Biochemist: A tryptophan sits among the many glutamates on this helical face of the target, a hemerythrin HHE cation binding domain-containing protein.

The target sequence is MPSTTPRTQPSRKTATRSAAAPRTKTPDAVALLRADHKLVSELFDQFEKSRSTAKKKQLVAQICLELTVHAQVEEEIFYPEVQAALKDKELVPEARVEHQSIKDLIAAVEGVEPGGEDYDAKVKVMSEWVKHHVKEEQNEMFPKAKKSGLDMAELGERIAQRKEELLAQEQAKH

The starting minibinder is MEEKKDYFKYVIKVLLKMMPLFIRRMMRRIRRAKGSGNSNNRKKAKKFFKKEIKFFLKLLKKFKKLMKQ

Modelled complex:
């Protein structure tokens, strides 16, 4: 009979914030999608500040990749779950129409040689359209999705995994 | 000159594709404003309409600036 009660739980003493503590939890679905929106907004801002044609080309390539992957995970995972949970007849169909418009704008930008007023104007039109779409999602769809009873943590894990797969597929095409 | 004419066609094409969506969104806000005796929904509808008009004008203003050279 071991008489020692295990002294099993010294409270965690003032360890400085350890870099070894992993980020073990994927953000929920809405948080992930909002982060995508923020990244794309930051990339558009960098485009507006840049004077380098080479940098502008890089930024637009990244913006278009991020938008394409973001739209794909929404269409494959987020939108079907939200549409079913809300029995939605308006918000998700409308978002799909906006996604098609954004895809058309991406194609229009990719069909123009970087440098010059026409290229910059098309990117600016795309940025305004993306902002408009993002506001509708964040102000109308996302609040309803969060109140729908959907497991946002589970959806976030699925979205994060699928996004990683899609990004790897696009990079492998080089 | 042909470049500016092509850009005008592009902007108009984009706006026309989205017009039915904007009309549907406006009608949804009107329904919300009529469905209660609550003036708060009227204020929200007005704010939404102002934002949508500003968005359309912003797109057209960029085009107008390009046309002036």
């Amino acid at each position: 009979m071991p008489s020692t009660t295990p002294r099993t739980q010294p409270s965690r003493k003032t360890a400085t914030r350890s870099a070894a503590a992993p980020r073990t939890k994927t953000p929920d679905a809405v948080a992930l999608l909002r982060a995508d929106h923020k990244l794309v907004s930051e990339l558009f801002d960098q485009f507006e500040k840049s004077r380098s044609t080479a940098k502008k080309k890089q930024l637009v390539a990244q913006i278009c990749l991020e938008l394409t992957v973001h739209a794909q995970v929404e269409e494959e995972i987020f939108y079907p779950e939200v549409q079913a949970a809300l029995k939605d007849k308006e918000l998700v169909p409308e978002a799909r129409v906006e996604h098609q418009s954004i895809k058309d704008l991406i194609a229009a930008v990719e069909g123009v040689e970087p440098g010059g007023e026409d290229y910059d104007a098309k990117v600016k039109v795309m940025s305004e359209w993306v902002k408009h779409h993002v506001k509708e999602e964040q102000n109308e769809m996302f609040p309803k999705a969060k109140k729908s009873g959907l497991d946002m943590a589970e959806l976030g894990e699925r979205i994060a995994q699928r996004k990683e797969e899609l990004l790897a597929q696009e990079q492998a095409k080089h | 000159m042909e470049e500016k004419k092509d850009y005008f066609k592009y902007v108009i094409k984009v706006l026309l594709k989205m017009m039915p969506l904007f009309i549907r969104r406006m009608m949804r806000r009107i329904r919300r404003a009529k469905g209660s005796g609550n003036s708060n929904n009227r204020k929200k509808a007005k704010k939404f309409f102002k934002k949508e008009i500003k968005f359309f004008l912003k797109l057209l203003k960029k085009f107008k600036k390009l046309m002036k050279q």

Structural biologist: That is Trp129, and the binder lays two helices across it. Residues numbered up to 69 here are the binder's, and higher ones are the target's. Every structure and binding effect we discuss is computed, not measured.

Biochemist: The first mutant is F22W, in helix 1, where Phe22 has no lasting target contact. Is it predicted to be affinity-enhancing, affinity-reducing or affinity-neutral?

Structural biologist: Affinity-neutral in the prediction. Trp22 reaches the target's His132, but small contacts shift elsewhere, perhaps cancelling any gain. Phe22 stays.

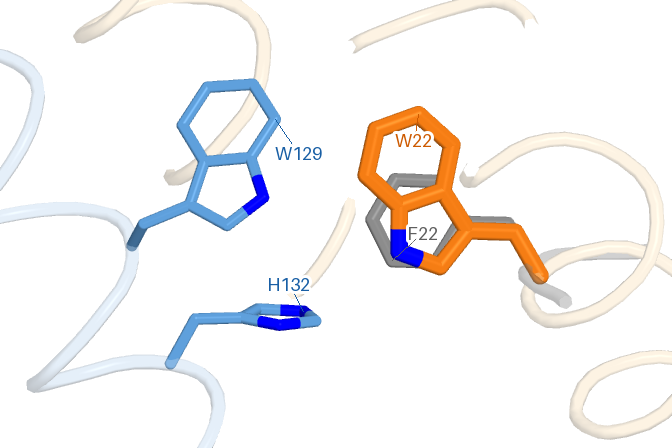
F22W near target Trp129 and His132, with the old side chain gray, the new one orange and target residues blue. Dashes in these pictures mark polar contacts in a single prediction; the text counts only contacts that most of the models share.

Biochemist: Next come E3N and R32N together. Glu3 lies near the like-charged Asp118, while Arg32 pairs with Glu140 but sits close to Lys144. Would you expect a looser hold?

Structural biologist: No, the predicted hold is about the same. Neither asparagine keeps a target contact. Shedding repulsions may offset the lost salt bridge, and neither edit is kept.

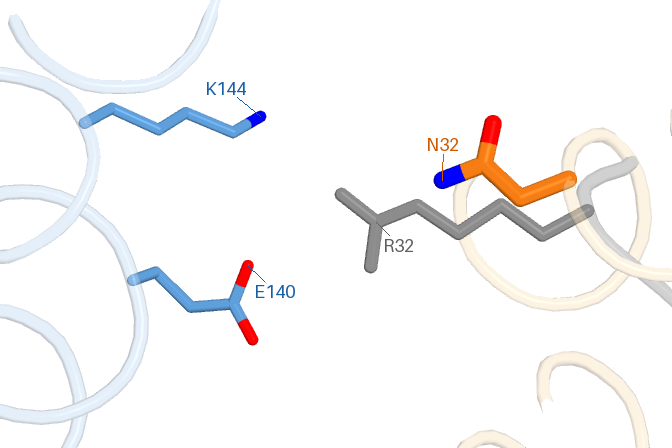
R32N with target Glu140 and Lys144.

Biochemist: In helix 2, Lys58 leans on Glu128 and forms a salt bridge with it. What does K58E do to affinity?

Structural biologist: Nothing meaningful, as modelled. Glu58 loses touch with the target, which suggests the bridge is dispensable. The parent sequence stands.

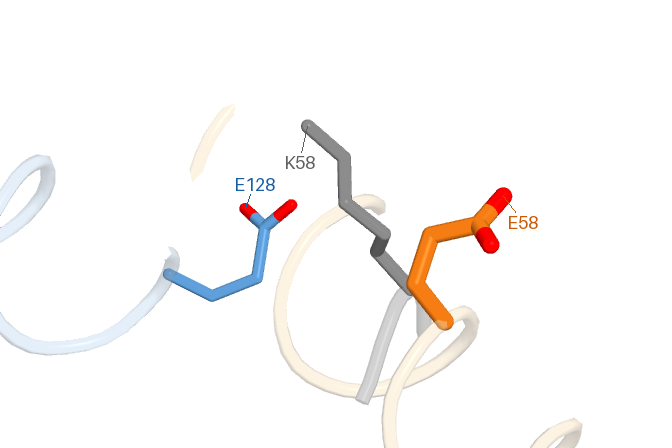
K58E with target Glu128.

Biochemist: Tyr7, early in helix 1, rests against Ala121 and Val125. Does Y7F bind more tightly or more loosely?

Structural biologist: More tightly, by prediction, so it becomes the parent sequence. Phe7 lies against Lys122 and Val125, while Tyr10, Val11 and Leu21 gain contacts along the helix. Losing the hydroxyl may let the helix settle differently in this background.

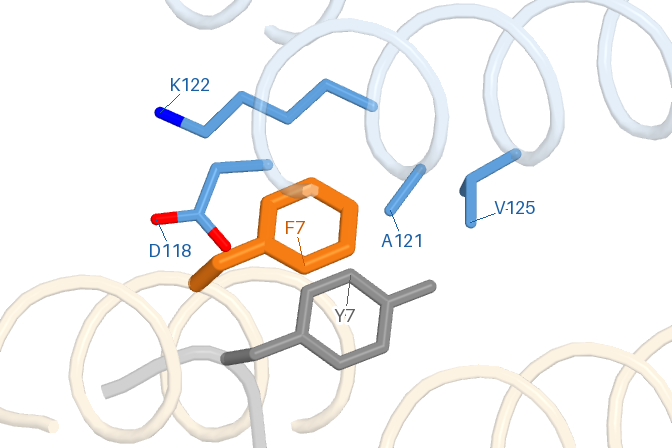
Y7F with target Asp118, Ala121, Lys122 and Val125.

Biochemist: Arg24 now only grazes Glu94. How would you categorise R24Y?

Structural biologist: Strongly affinity-reducing in the prediction, and it is dropped. The mutant cannot be placed reliably on the target. So faint a contact doesn't explain that, though positive charge may matter near this acidic patch.

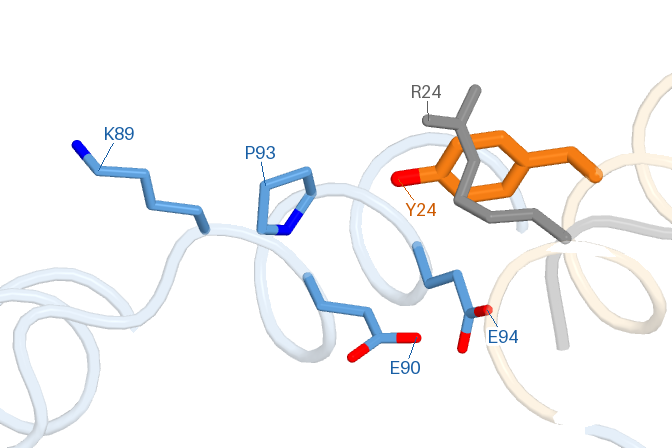
R24Y with target Lys89, Glu90, Pro93 and Glu94.

Biochemist: Lys62, in helix 2, lies against the target's Lys124. Would you expect K62H to loosen the hold?

Structural biologist: No, it is predicted to tighten it, and the edit is carried forward. His62 touches the same lysine. Being mostly uncharged, it probably makes a more comfortable neighbour.

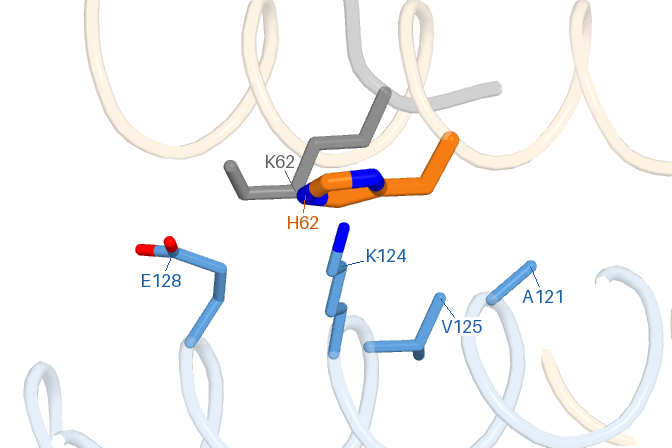
K62H with target Ala121, Lys124, Val125 and Glu128.

Biochemist: Now K17Y with R32W. Lys17 has no persistent contact in this parent sequence, and Arg32 still bridges to Glu140 near Lys144. What happens to affinity?

Structural biologist: Computed affinity holds steady, so neither is adopted. Tyr17 touches Val97 and Ser101 and hydrogen-bonds to Asp104 and the Ser101 backbone, while Trp32 finds no partner. Gains and losses may cancel, but the edits cannot be judged separately.

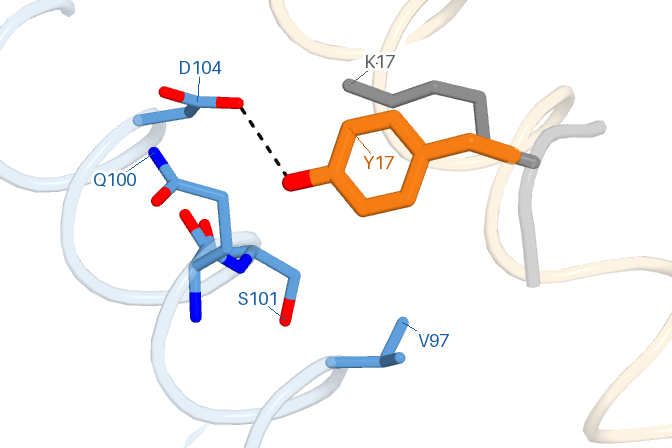
K17Y with target Val97, Gln100, Ser101 and Asp104.

Biochemist: Glu52, in helix 2, nestles against His132 and hydrogen-bonds to it. Is E52G tighter or looser?

Structural biologist: Far looser in the model, so Glu52 remains. Glycine gives up His132, and Lys4, Phe7 and Val14 lose contacts on the other helix. The missing hydrogen bond and glycine's poor helix propensity could both contribute.

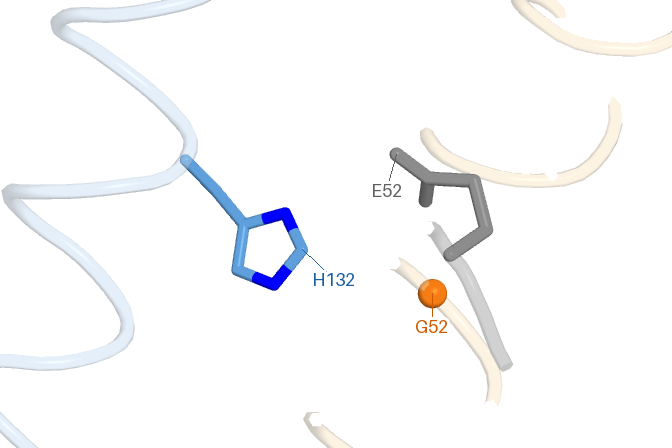
E52G with target His132.

Biochemist: Tyr10, in helix 1, touches Asp104. Which category does Y10H fall into?

Structural biologist: Predicted affinity-neutral. His10 keeps that contact and adds a hydrogen bond to the Asp104 backbone. Either ring seems to serve, and Tyr10 is retained.

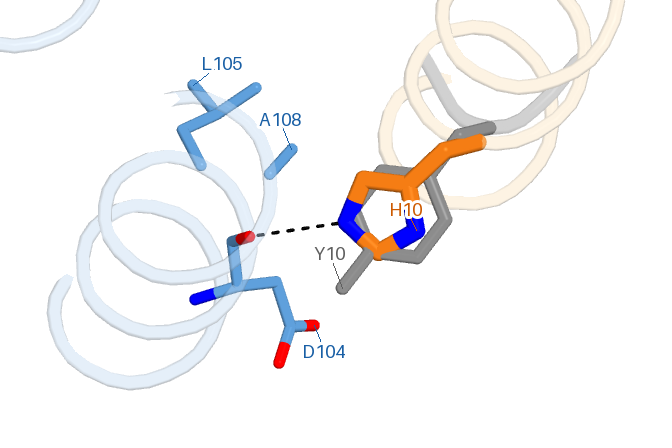
Y10H with target Asp104, Leu105 and Ala108.

Biochemist: Back to His62, beside Lys124. Should H62R loosen the hold?

Structural biologist: Yes, the predicted hold loosens, and His62 stays. Arg62 gains a salt bridge to Glu128 but brings positive charge back beside Lys124, and Leu59 slips off Val125. With both lysine and arginine trailing histidine, repulsion is the likely cause.

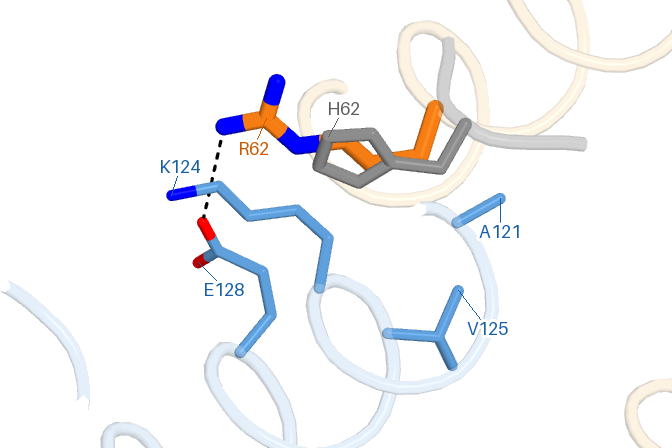
H62R with target Ala121, Lys124, Val125 and Glu128.

Biochemist: Leu66, near the end of helix 2, sits against Asp118 and Ala121. What does L66F do to affinity?

Structural biologist: It lowers the predicted affinity and is set aside. Phe66 also reaches Glu117, but Lys4 loses its salt bridge to Asp118 and Phe7 moves from Ala108 toward Ala121. The larger ring may be nudging helix 1 aside.

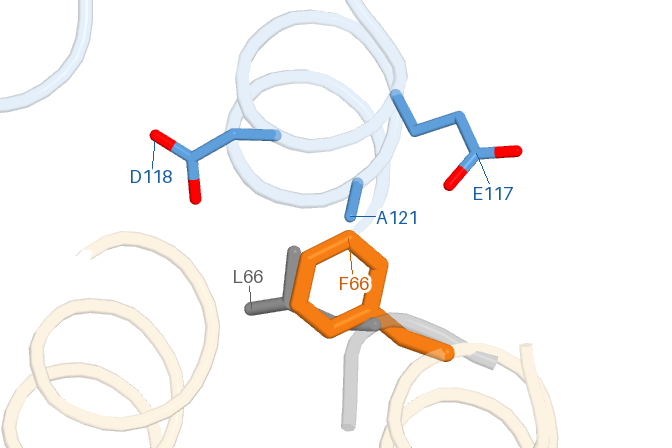
L66F with target Glu117, Asp118 and Ala121.

Biochemist: Arg28, in helix 1, forms salt bridges with Glu90, Glu94 and Glu136. Does R28Q bind more tightly or more loosely?

Structural biologist: Much more loosely, the prediction says, with no trustworthy bound arrangement. Neutral glutamine cannot balance those clustered carboxylates, so the charge probably anchors this end of the helix. Arg28 is kept.

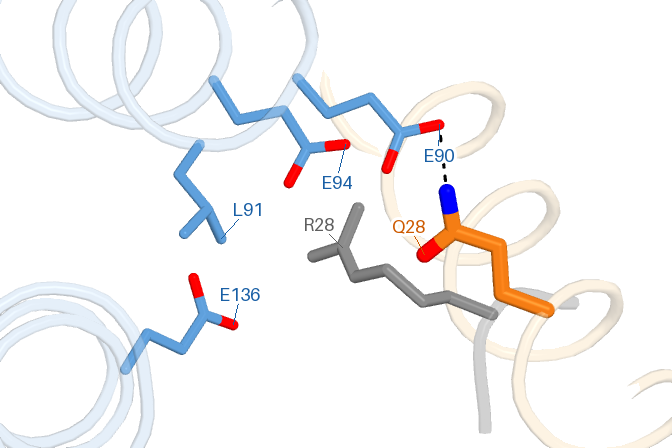
R28Q with target Glu90, Leu91, Glu94 and Glu136.

Biochemist: Phe55, in helix 2, covers Glu128, Trp129 and His132. How do you categorise F55M?

Structural biologist: Sharply affinity-reducing, as computed, so Phe55 stays. Met55 retains only His132. A flexible chain apparently cannot replace a broad, flat ring against the tryptophan and its neighbours.

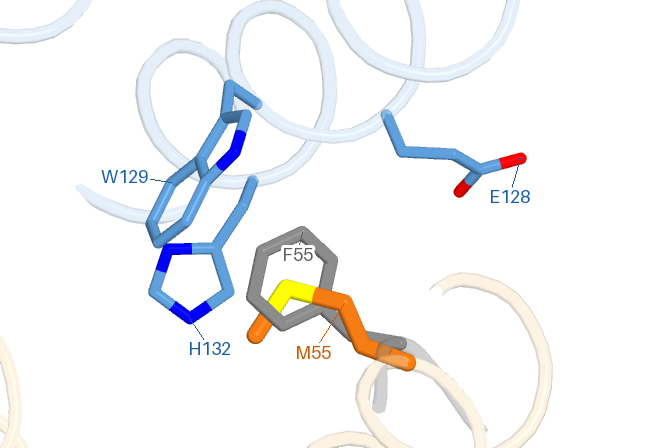
F55M with target Glu128, Trp129 and His132.

Biochemist: Met18, midway along helix 1, touches Glu98 and Trp129. Would you expect M18Q to loosen the hold?

Structural biologist: No, the modelled hold tightens, and this becomes the parent sequence. Gln18 stays against Trp129 and hydrogen-bonds to both it and Glu98. An amide has similar reach to methionine but can donate to a carboxylate and accept from an indole NH, which probably suits this partly polar spot.

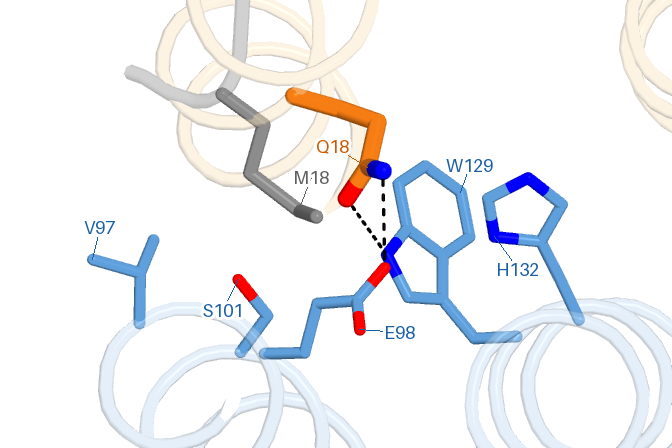
M18Q with target Val97, Glu98, Ser101, Trp129 and His132.

Biochemist: Now F7Y with V14L. Phe7 contacts Ala108, Lys122 and Val125, and Val14 contacts Ser101, Leu105 and Trp129. What does the pair do to affinity?

Structural biologist: It raises the predicted affinity, and both are carried forward. Tyr7 keeps Ala108 and Lys122 but leaves Val125. Leu14 keeps valine's partners and adds Asp104, and Val11 now meets Trp129. Leucine may fill the space better, but neither edit can take the credit alone. Since phenylalanine won earlier, the preference at position 7 remains unsettled.

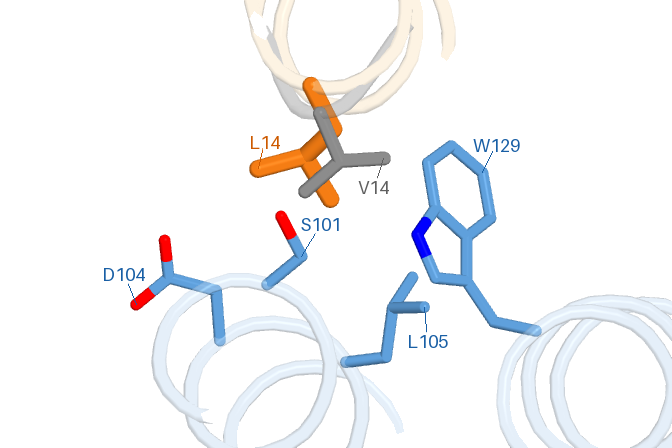
V14L with target Ser101, Asp104, Leu105 and Trp129.

Biochemist: Ile12, in helix 1, makes no regular contact with the target. Is I12T tighter or looser?

Structural biologist: Neither, as it is predicted to bind about as well. Thr12 also stays clear of the target, which likely explains the indifference. The parent sequence is unchanged.

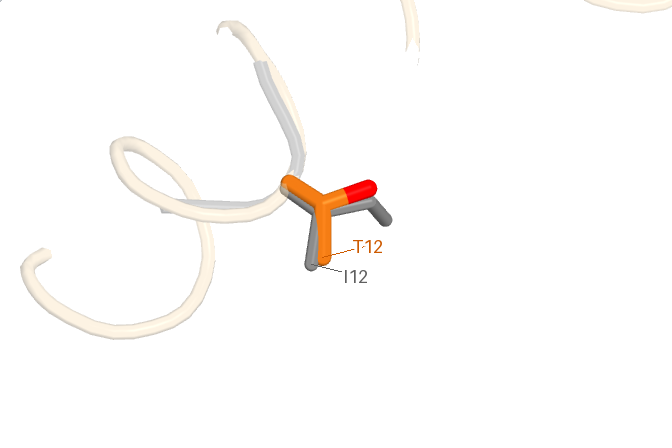
I12T, with no target residue close enough to be drawn.

Biochemist: Which design comes out best overall?

Structural biologist: The one carrying V14L, M18Q and K62H, with position 7 back to tyrosine. It is predicted to bind far better than the starting design, and its interface is modelled with confidence.

Its sequence is MEEKKDYFKYVIKLLLKQMPLFIRRMMRRIRRAKGSGNSNNRKKAKKFFKKEIKFFLKLLKHFKKLMKQ

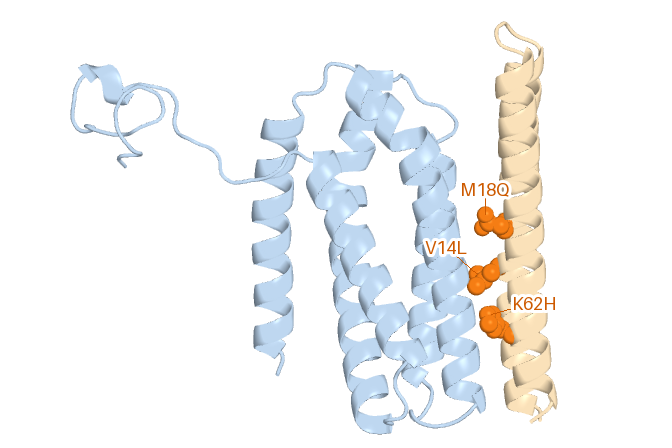
The whole final complex, with the target pale blue, the binder pale orange and side chains that differ from the start as orange spheres.

Biochemist: So what does this target want from a binder?

Structural biologist: The predictions favor a hydrophobic cover for the target's Trp129, with an aromatic ring at binder position 55 and aliphatic side chains at 11, 14, 15 and 59 around it. At its edges they favor hydrogen bonding, from Gln18 to Glu98 and Trp129, and from Glu52 to His132.

The acidic patch of Glu90, Glu94, Glu98, Glu136 and Glu140 calls for positive charge. Arg28 appears essential, Arg25 and Arg29 share the network, and Arg24 is best left alone. At the other end, the predictions favor histidine at 62, leucine at 66, and tyrosine or phenylalanine at 7.

They argue against positive charge at 62 beside Lys124, a bulky ring at 24 or 66, glycine at 52, and giving up the charge at 28 or the ring at 55. Positions 10, 12, 22 and 58 tolerate the edits tried, and an extra contact alone does not guarantee tighter predicted binding.